The binder covers a mixed surface of a VOC domain-containing protein from Actinomycetes: a proline-rich loop flanked by charged residues, a short helix, and parts of nearby strands.

Target sequence: MSFSSIRIITEDVDRLAAFYELVTGTAAERPAPVFAQFTGTAATLAIADRATVGMLGDAVSPHANQSVFVEFEVSDVDGEFARLRPEPREVVLAPTTMPWGNRSALIRDPDGNVVNLFSRPSD

The binder is an antibody Fv, with this starting sequence: VH: QVQLVQSGAEVKKPGSSVKVSCKASGGTYPVYYFSWVRQAPGQGLEYLGWIGPDGYTAKYNEKFKGRVTITADKSTSTAYMELSSLRSEDTAVYYCARVELDFLTMSMKDYYWGQGTMVTVSS VL: DVVMTQSPLSLPVTLGQPASISCRSSQSLLKSHGKTYLYWFQQRPGQSPRRLIYKVSNRDSGVPDRFSGSGSGTDFTLKISRVEAEDVGVYYCMQLTGSLSTFGQGTKLEIK

In silico complex, binder last:
Amino acid sequence: MSFSSIRIITEDVDRLAAFYELVTGTAAERPAPVFAQFTGTAATLAIADRATVGMLGDAVSPHANQSVFVEFEVSDVDGEFARLRPEPREVVLAPTTMPWGNRSALIRDPDGNVVNLFSRPSD
Amino acid sequence: QVQLVQSGAEVKKPGSSVKVSCKASGGTYPVYYFSWVRQAPGQGLEYLGWIGPDGYTAKYNEKFKGRVTITADKSTSTAYMELSSLRSEDTAVYYCARVELDFLTMSMKDYYWGQGTMVTVSS
Amino acid sequence: DVVMTQSPLSLPVTLGQPASISCRSSQSLLKSHGKTYLYWFQQRPGQSPRRLIYKVSNRDSGVPDRFSGSGSGTDFTLKISRVEAEDVGVYYCMQLTGSLSTFGQGTKLEIK
């Protein structure tokens, strides 16, 4: 068994993929118009149009995530936050050193999913 | 086994509209979308846009800016393309295609074409 | 707006001889992890288009092995090692960028 991917279901693949292209500095792979993916060393972040899950009815809905973080480890959290220039209403947490030592910034993607940009303490 | 049957040829006057239908049958595979492509006489293929089978998500080639509307009716497995404000250069064969996708990779697995619909725009 | 340019536009070929069709994109089609979403379609006279090649070099099911695709970045090629009478038709390259696909202008292959 291996962890393979998380797949975000969306109403607008182009818009959501553009956000993650900006965050990662990496162009999305587009195997089809309804799908974008970012293949990492450990797993894939996938973005799929709601048409790909139509057979599931209302069991899976865009904009419904309230409890999932999408997390990216970065070298400079404050620099990345400044570069992304999120609107105030998209900011869940401005760059903060957490009690456990990590630097974190939490922002919402265009669909409202929470994205955690974090760095670990220096050795 | 998948068959796409398009509506019959049409002769239209400039300034009018045309709506082409594309009914899919014989397919049980659940992950797909419809594409629309046209071919003017003696010219190459030109992409118009795509739609998911539930009719919710549609995307359009910007060249047609507001003149093209693509819809779908899941209950009849039928996609539609409507082109308004017709001009003589819109004379073409209009094709629909059903694009089936591998659910895991979202690679375009299979491509099924309708027979084409000749639309002639003349005074 | 990615423009796909094919050459030649007309390709008369002697039966049994090789054929080569070039396709150039206005921008690099190379994506992260080296993948490129470039496709080739065949349209026989009076028929709907049929996909031949996907992702540069992979043949679709039922496509004879005399067809091969190659290329990277902006330059792509479809080759037919030995042209047969059934290969007559128009060949299109197509790229996929986001939700937008664009086709080359087509290459008409004829037996001379």
């Amino acid at each position: 068994m291996s962890f393979s991917s998380i797949r975000i279901i969306t109403e607008d693949v182009d818009r959501l993929a553009a956000f993650y292209e900006l965050v990662t500095g990496t162009a999305a792979e587009r195997p089809a118009p309804v799908f974008a993916q970012f293949t990492g060393t450990a797993a894939t972040l996938a973005i799929a149009d709601r048409a790909t899950v139509g057979m599931l009815g209302d069991a899976v809905s865009p904009h419904a995530n309230q409890s999932v973080f999408v997390e990216f480890e970065v070298s400079d959290v404050d620099g990345e936050f400044a570069r992304l220039r999120p609107e105030p209403r998209e900011v869940v947490l401005a760059p903060t050193t957490m009690p456990w030592g990590n630097r974190s910034a939490l922002i919402r993607d265009p669909d409202g999913n929470v994205v955690n940009l974090f760095s670990r303490p220096s050795d | 086994q998948v068959q796409l049957v398009q509506s019959g040829a049409e002769v239209k006057k400039p300034g009018s509209s045309v709506k082409v239908s594309c009914k899919a049958s014989g397919g049980t595979y659940p992950v797909y979308y419809f594409s629309w492509v046209r071919q003017a006489p003696g010219q190459g293929l030109e992409y118009l846009g795509w739609i998911g089978p539930d009719g919710y998500t549609a995307k359009y080639n910007e060249k047609f800016k507001g003149r093209v509307t693509i819809t779908a009716d899941k209950s009849t497995s039928t996609a539609y393309m409507e082109l308004s404000s017709l001009r003589s250069e819109d004379t073409a064969v209009y094709y629909c295609a059903r694009v089936e996708l591998d659910f895991l990779t979202m690679s375009m697995k299979d491509y099924y074409w309708g027979q084409g619909t000749m639309v002639t725009v003349s005074s | 707006d990615v423009v796909m340019t094919q050459s030649p536009l007309s390709l008369p070929v002697t039966l049994g001889q090789p054929a080569s069709i070039s396709c150039r994109s206005s921008q690099s089609l190379l994506k992260s992890h080296g993948k490129t979403y470039l496709y080739w379609f065949q349209q026989r006279p009076g028929q709907s288009p049929r996909r031949l090649i996907y992702k540069v070099s992979n043949r679709d099911s039922g496509v004879p092995d005399r067809f091969s695709g190659s290329g990277s970045g902006t330059d792509f090629t479809l080759k037919i090692s030995r042209v047969e009478a059934e290969d007559v038709g128009v060949y299109y390259c197509m790229q996929l960028t986001g939700s937008l696909s664009t086709f080359g202008q087509g290459t008409k292959l004829e037996i001379k």

Binder residues are labelled VH or VL, and numbering runs sequentially along each chain. None of these binders has been made or tested, so all structures and outcomes are computed.

## Variant 1: VL H33S

Is predicted binding to the target lower or higher after VL H33S?

Prediction: Higher, and this variant becomes the working design. In CDR-L1, VL His33 rests against target Glu29, whereas serine forms a hydrogen bond with it. VL Lys31 also comes to lie against Glu29, and VL Leu96 against target Arg30. A small hydroxyl side chain probably suits the acidic partner while leaving room for its neighbours.

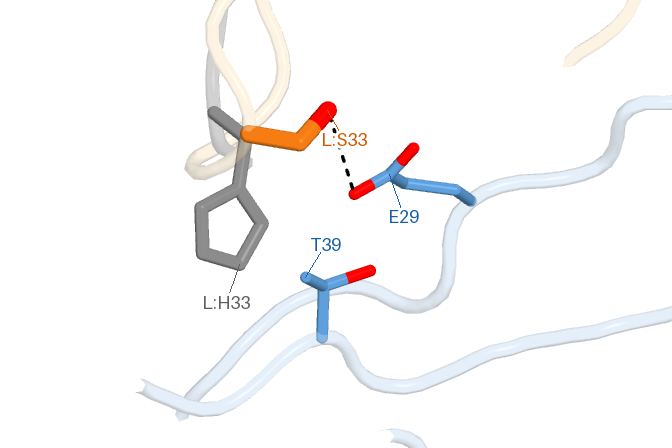
VL H33S near target Glu29 and Thr39, with the old side chain gray, the new one orange and target residues blue. Only one of the repeated predictions is pictured each time, with dashes for its possible hydrogen bonds; the discussion ignores those that don't recur across predictions.

## Variant 2: VH V31K and VL G98I

Would a variant with VH V31K and VL G98I be expected to outcompete the working design?

Prediction: No, plausibly it would lose by a wide margin, and it is set aside. VH Val31 in CDR-H1 sits against target Thr52 and Met55, while VL Gly98 in CDR-L3 grazes target Asp14, Arg30 and Pro33. The variant cannot be placed reliably on the target, so its contacts are unknown. Charge beside the methionine or bulk in place of glycine could each be responsible.

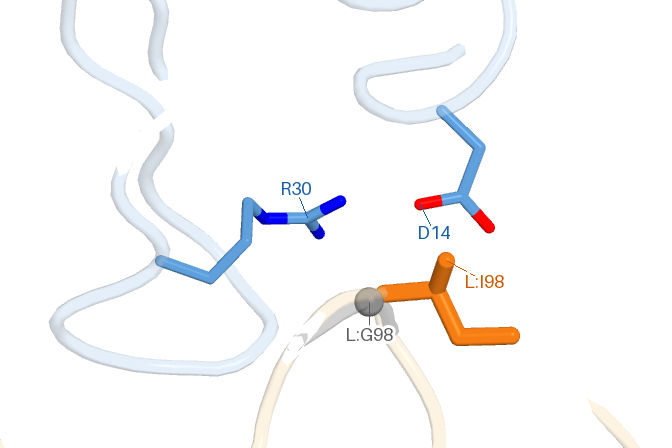
VL G98I with target Asp14 and Arg30.

## Variant 3: VH F103Y and VL Y37D

Is the modelled effect of VH F103Y with VL Y37D on affinity enhancing, neutral or detrimental?

Prediction: Detrimental, so neither mutation is kept. VL Tyr37 in CDR-L1 lies along target Glu29, Arg30 and Pro31 and hydrogen-bonds to Glu29. Aspartate hardly reaches Pro31 and may be repelled by Glu29. In CDR-H3, VH Tyr103 still bonds to target Arg7 but gives up the phenylalanine's contact with Met55. Either change could contribute.

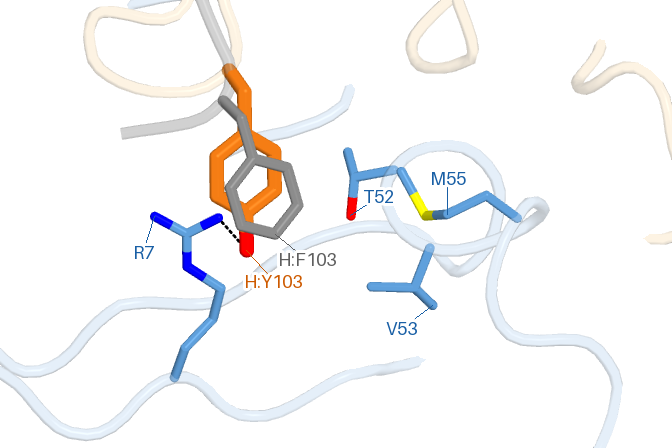
VH F103Y with target Arg7, Thr52, Val53 and Met55.

## Variant 4: VL G98L

Does VL G98L leave computed binding lower or higher?

Prediction: Lower, and the glycine stays. Leucine only brushes target Arg30 and Pro33, while VH Met108 loses its contact with target Ala32 and VL Leu96 its contact with Arg30. A large side chain here seems to disturb neighbouring packing and offer little in return.

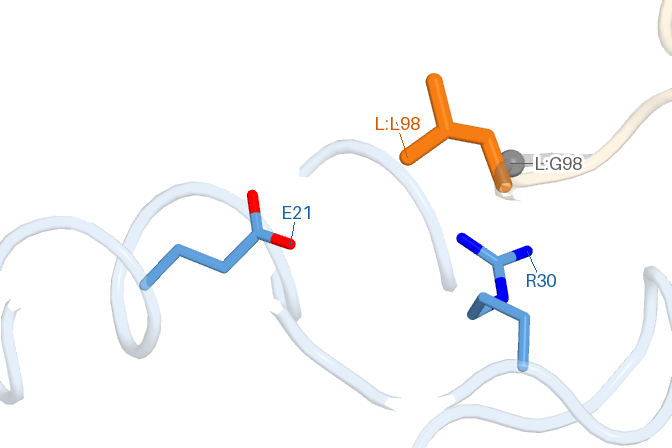
VL G98L with target Glu21 and Arg30.

## Variant 5: VH Y56R and VL L96N

Would VH Y56R with VL L96N be predicted to outcompete the working design?

Prediction: Plausibly not; they look evenly matched, and the working design stands. In CDR-H2, VH Arg56 lies against target Arg50 as the tyrosine does, but brings like charges together, and the salt bridge from VH Asp54 to Arg50 disappears. In CDR-L3, VL Asn96 keeps touching target Pro33 and trades leucine's packing against Arg30 and Ala32 for a hydrogen bond to the Arg30 backbone. Gains and losses may cancel.

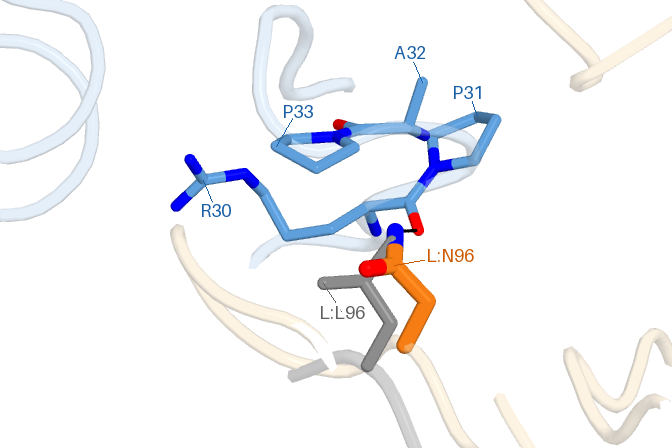
VL L96N with target Arg30, Pro31, Ala32 and Pro33.

## Variant 6: VH S107R

How would you classify VH S107R for predicted affinity: enhancing, neutral or detrimental?

Prediction: Neutral, and it is not carried forward. Serine and arginine both just skim target Pro31, so this CDR-H3 position appears too peripheral for the added length and charge to matter.

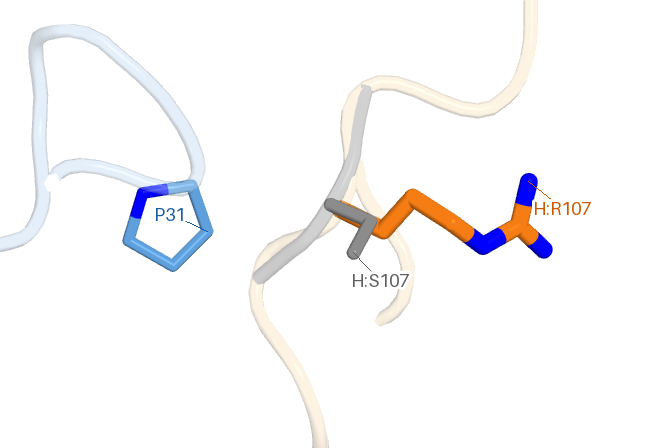
VH S107R with target Pro31.

## Variant 7: VH Y56N and VL Y37Q

Is modelled binding lower or higher after VH Y56N and VL Y37Q?

Prediction: Lower, and both are dropped. VH Asn56 still meets target Arg50, though the VH Asp54 salt bridge is lost. VL Gln37 retains contact with target Pro31 but lacks the tyrosine's hold on Glu29 and Arg30. As in variant 3, this suggests that the ring and hydroxyl of VL Tyr37 matter, although neither variant isolates them.

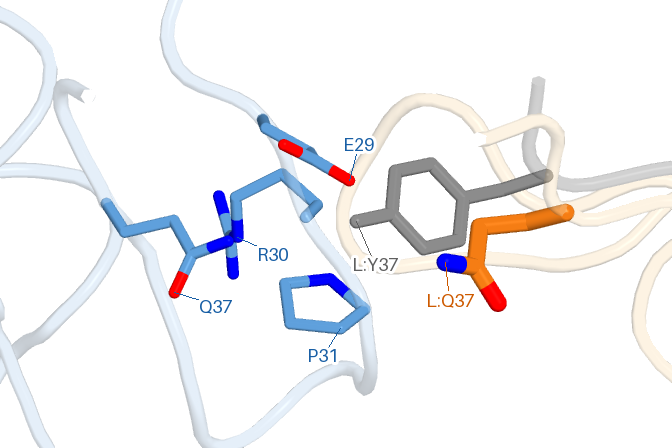
VL Y37Q with target Glu29, Arg30, Pro31 and Gln37.

## Variant 8: VH W50N

Would the VH W50N variant be expected to beat the working design for the target?

Prediction: No, plausibly it would lose, so tryptophan remains. VH Trp50 in CDR-H2 spans target Pro33, Val34 and Asp49, while asparagine reaches only Pro33. VH Thr57 also loses its hydrogen bond to Asp49, and acidic VH Asp54 ends up near that aspartate. New contacts with target Ala51 and Glu11 apparently cannot replace a broad ring on this nonpolar patch.

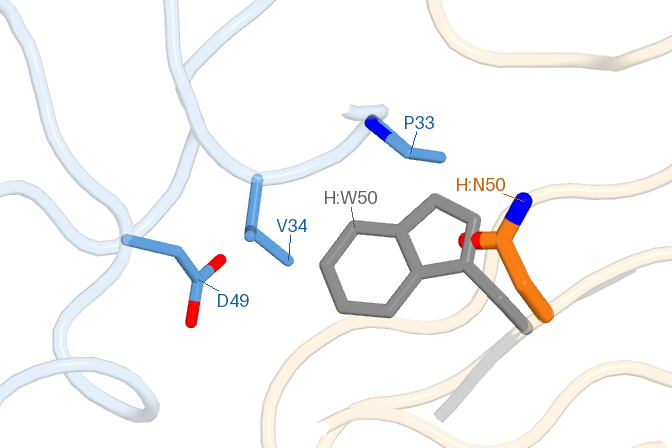
VH W50N with target Pro33, Val34 and Asp49.

## Variant 9: VH S107E and VL K31Y

Are VH S107E and VL K31Y together enhancing, neutral or detrimental for computed affinity?

Prediction: Enhancing, and both enter the working design. VL Tyr31 in CDR-L1 keeps the lysine's contact with target Glu29 and adds a hydrogen bond to the Arg30 backbone. VH Glu107, like serine, scarcely meets target Pro31, and some nearby packing is lost or rearranged. The tyrosine is the likelier contributor, but the pair does not establish that.

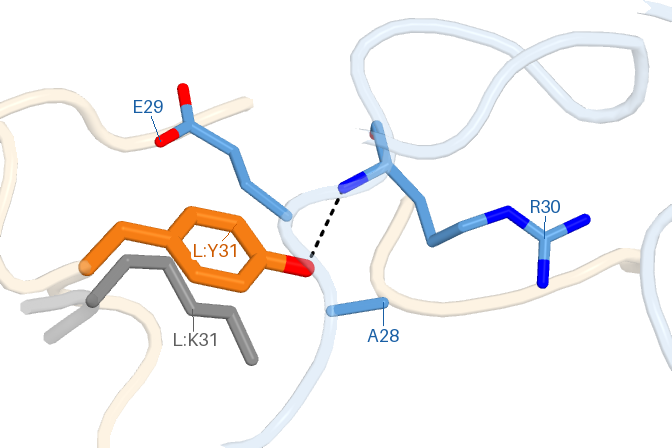
VL K31Y with target Ala28, Glu29 and Arg30.

## Variant 10: VH G52T and VH Y56R

After VH G52T and VH Y56R, is predicted binding lower or higher?

Prediction: Higher, and the pair is carried forward. In CDR-H2, VH Thr52 settles against target Ala51, which glycine hardly reaches, and VH Phe103 gains contact with target Val53. VH Arg56 replaces tyrosine against target Arg50 despite their shared charge, while VH Asp54 loses its salt bridge and sits near target Asp49. Better packing on the helix may outweigh these electrostatic costs, though neither mutation is tested alone.

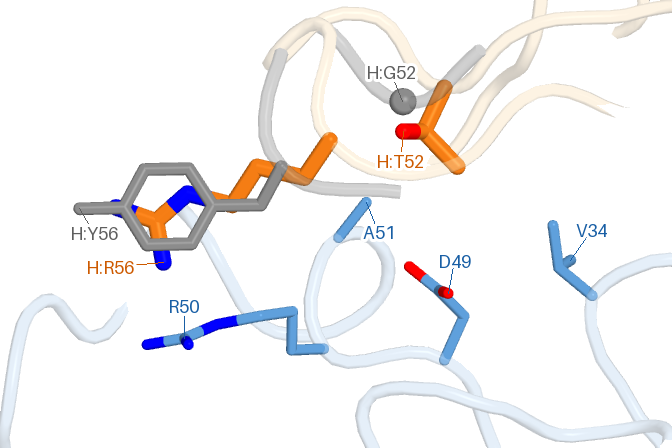
VH Y56R and VH G52T with target Val34, Asp49, Arg50 and Ala51.

## Variant 11: VL Y31W

Would the VL Y31W variant be predicted to outcompete the working design?

Prediction: Plausibly not; the two look level, and tyrosine stays. Tryptophan gives up the hydrogen bond to the target's Arg30 backbone but spreads across Ala27, Ala28 and Glu29. Wider aromatic contact seems to compensate.

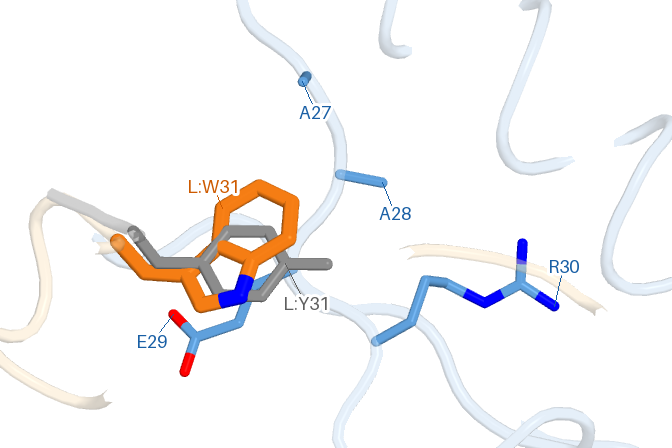
VL Y31W with target Ala27, Ala28, Glu29 and Arg30.

## Variant 12: VH K59S

Is VH K59S enhancing, neutral or detrimental for modelled affinity?

Prediction: Neutral, and it is not adopted. VH Lys59 in CDR-H2 forms a salt bridge with target Asp14. Serine makes no lasting contact, and the hydrogen bond from VL Ser99 to Asp14 goes too. These losses do not explain the tie, although exposed polar pairs often add little because water competes for them.

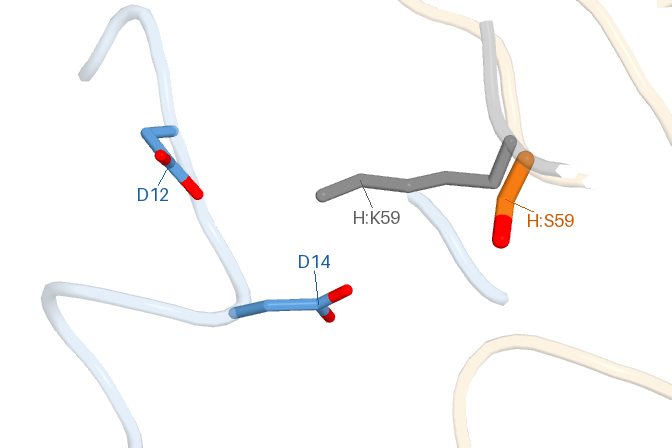
VH K59S with target Asp12 and Asp14.

## Variant 13: VH E107Q

Is computed binding lower or higher after VH E107Q?

Prediction: Neither; it is essentially the same, so glutamate stays. Both side chains make only glancing contact with target Pro31. The negative charge looks dispensable, which supports VL Tyr31 as the main source of the gain in variant 9.

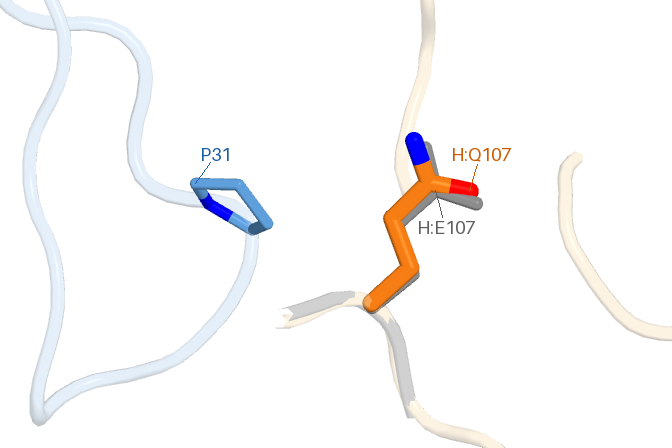
VH E107Q with target Pro31.

## Variant 14: VH T52S and VL Y31I

Would VH T52S with VL Y31I be expected to outcompete the working design?

Prediction: No, plausibly it would lose heavily, and it is discarded. VH Ser52 still touches target Ala51. VL Ile31 still touches target Glu29 but lacks the bond to the Arg30 backbone. Tryptophan lacks that bond too without penalty, so losing the ring may matter more. Despite some new packing elsewhere, VH Phe103 loses its backbone bond to target Arg7 and its contact with Val53. The drop cannot be assigned to one mutation.

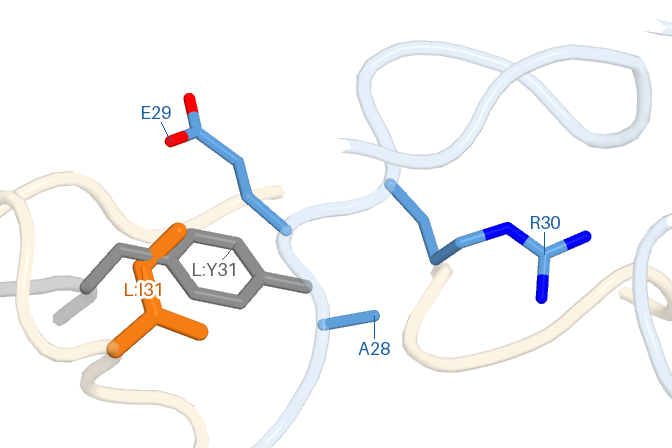
VL Y31I with target Ala28, Glu29 and Arg30.

## Variant 15: VH Y29S and VH T57K

How would you classify VH Y29S with VH T57K for predicted affinity: enhancing, neutral or detrimental?

Prediction: Neutral, leaving the working design unchanged. Neither tyrosine nor serine at VH position 29, in CDR-H1, holds a steady contact. In CDR-H2, VH Lys57 exchanges threonine's hydrogen bond to target Asp49 for a salt bridge with Asp12, and VH Phe103 leaves target Val53. The trade appears roughly even.

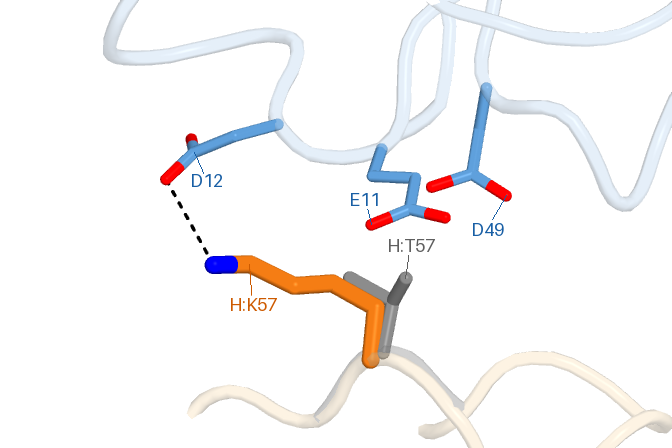
VH T57K with target Glu11, Asp12 and Asp49.

## What the predictions favor

The best design overall is variant 10: VH: QVQLVQSGAEVKKPGSSVKVSCKASGGTYPVYYFSWVRQAPGQGLEYLGWITPDGRTAKYNEKFKGRVTITADKSTSTAYMELSSLRSEDTAVYYCARVELDFLTMEMKDYYWGQGTMVTVSS VL: DVVMTQSPLSLPVTLGQPASISCRSSQSLLYSSGKTYLYWFQQRPGQSPRRLIYKVSNRDSGVPDRFSGSGSGTDFTLKISRVEAEDVGVYYCMQLTGSLSTFGQGTKLEIK

It carries VH G52T, Y56R and S107E with VL K31Y and H33S. It is predicted to bind far better than the start, and its interface is modelled with confidence.

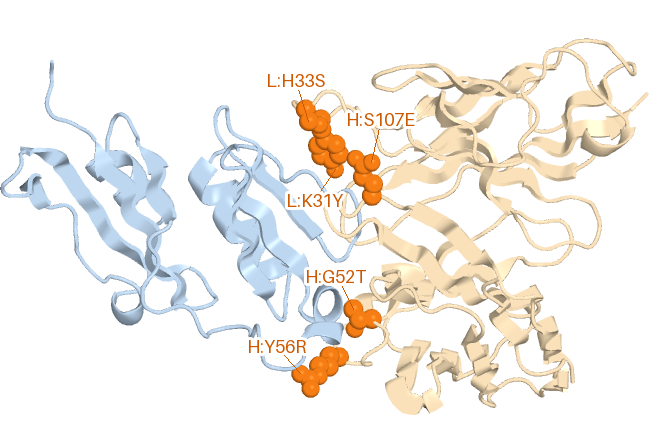
The whole final complex, with the target pale blue, the binder pale orange and side chains that differ from the start as orange spheres.

Along the target loop from Glu29 to Val34, the predictions favor aromatic packing backed by hydrogen bonds: tyrosine or tryptophan at VL 31, serine at VL 33, tyrosine at VL 37 and tryptophan at VH 50. Against the helix, they favor a design with VH Thr52 on target Ala51 and VH Phe103 on target Val53, with the CDR-H3 backbone bonded to target Arg7, though this evidence comes from paired mutations.

Charge pairing appears less important, since VH 57, 59 and 107 tolerate the charge changes tried. The predictions argue against bulk at VL Gly98, against replacing the rings on the target loop with smaller, nonaromatic side chains and, less certainly, against lysine at VH Val31.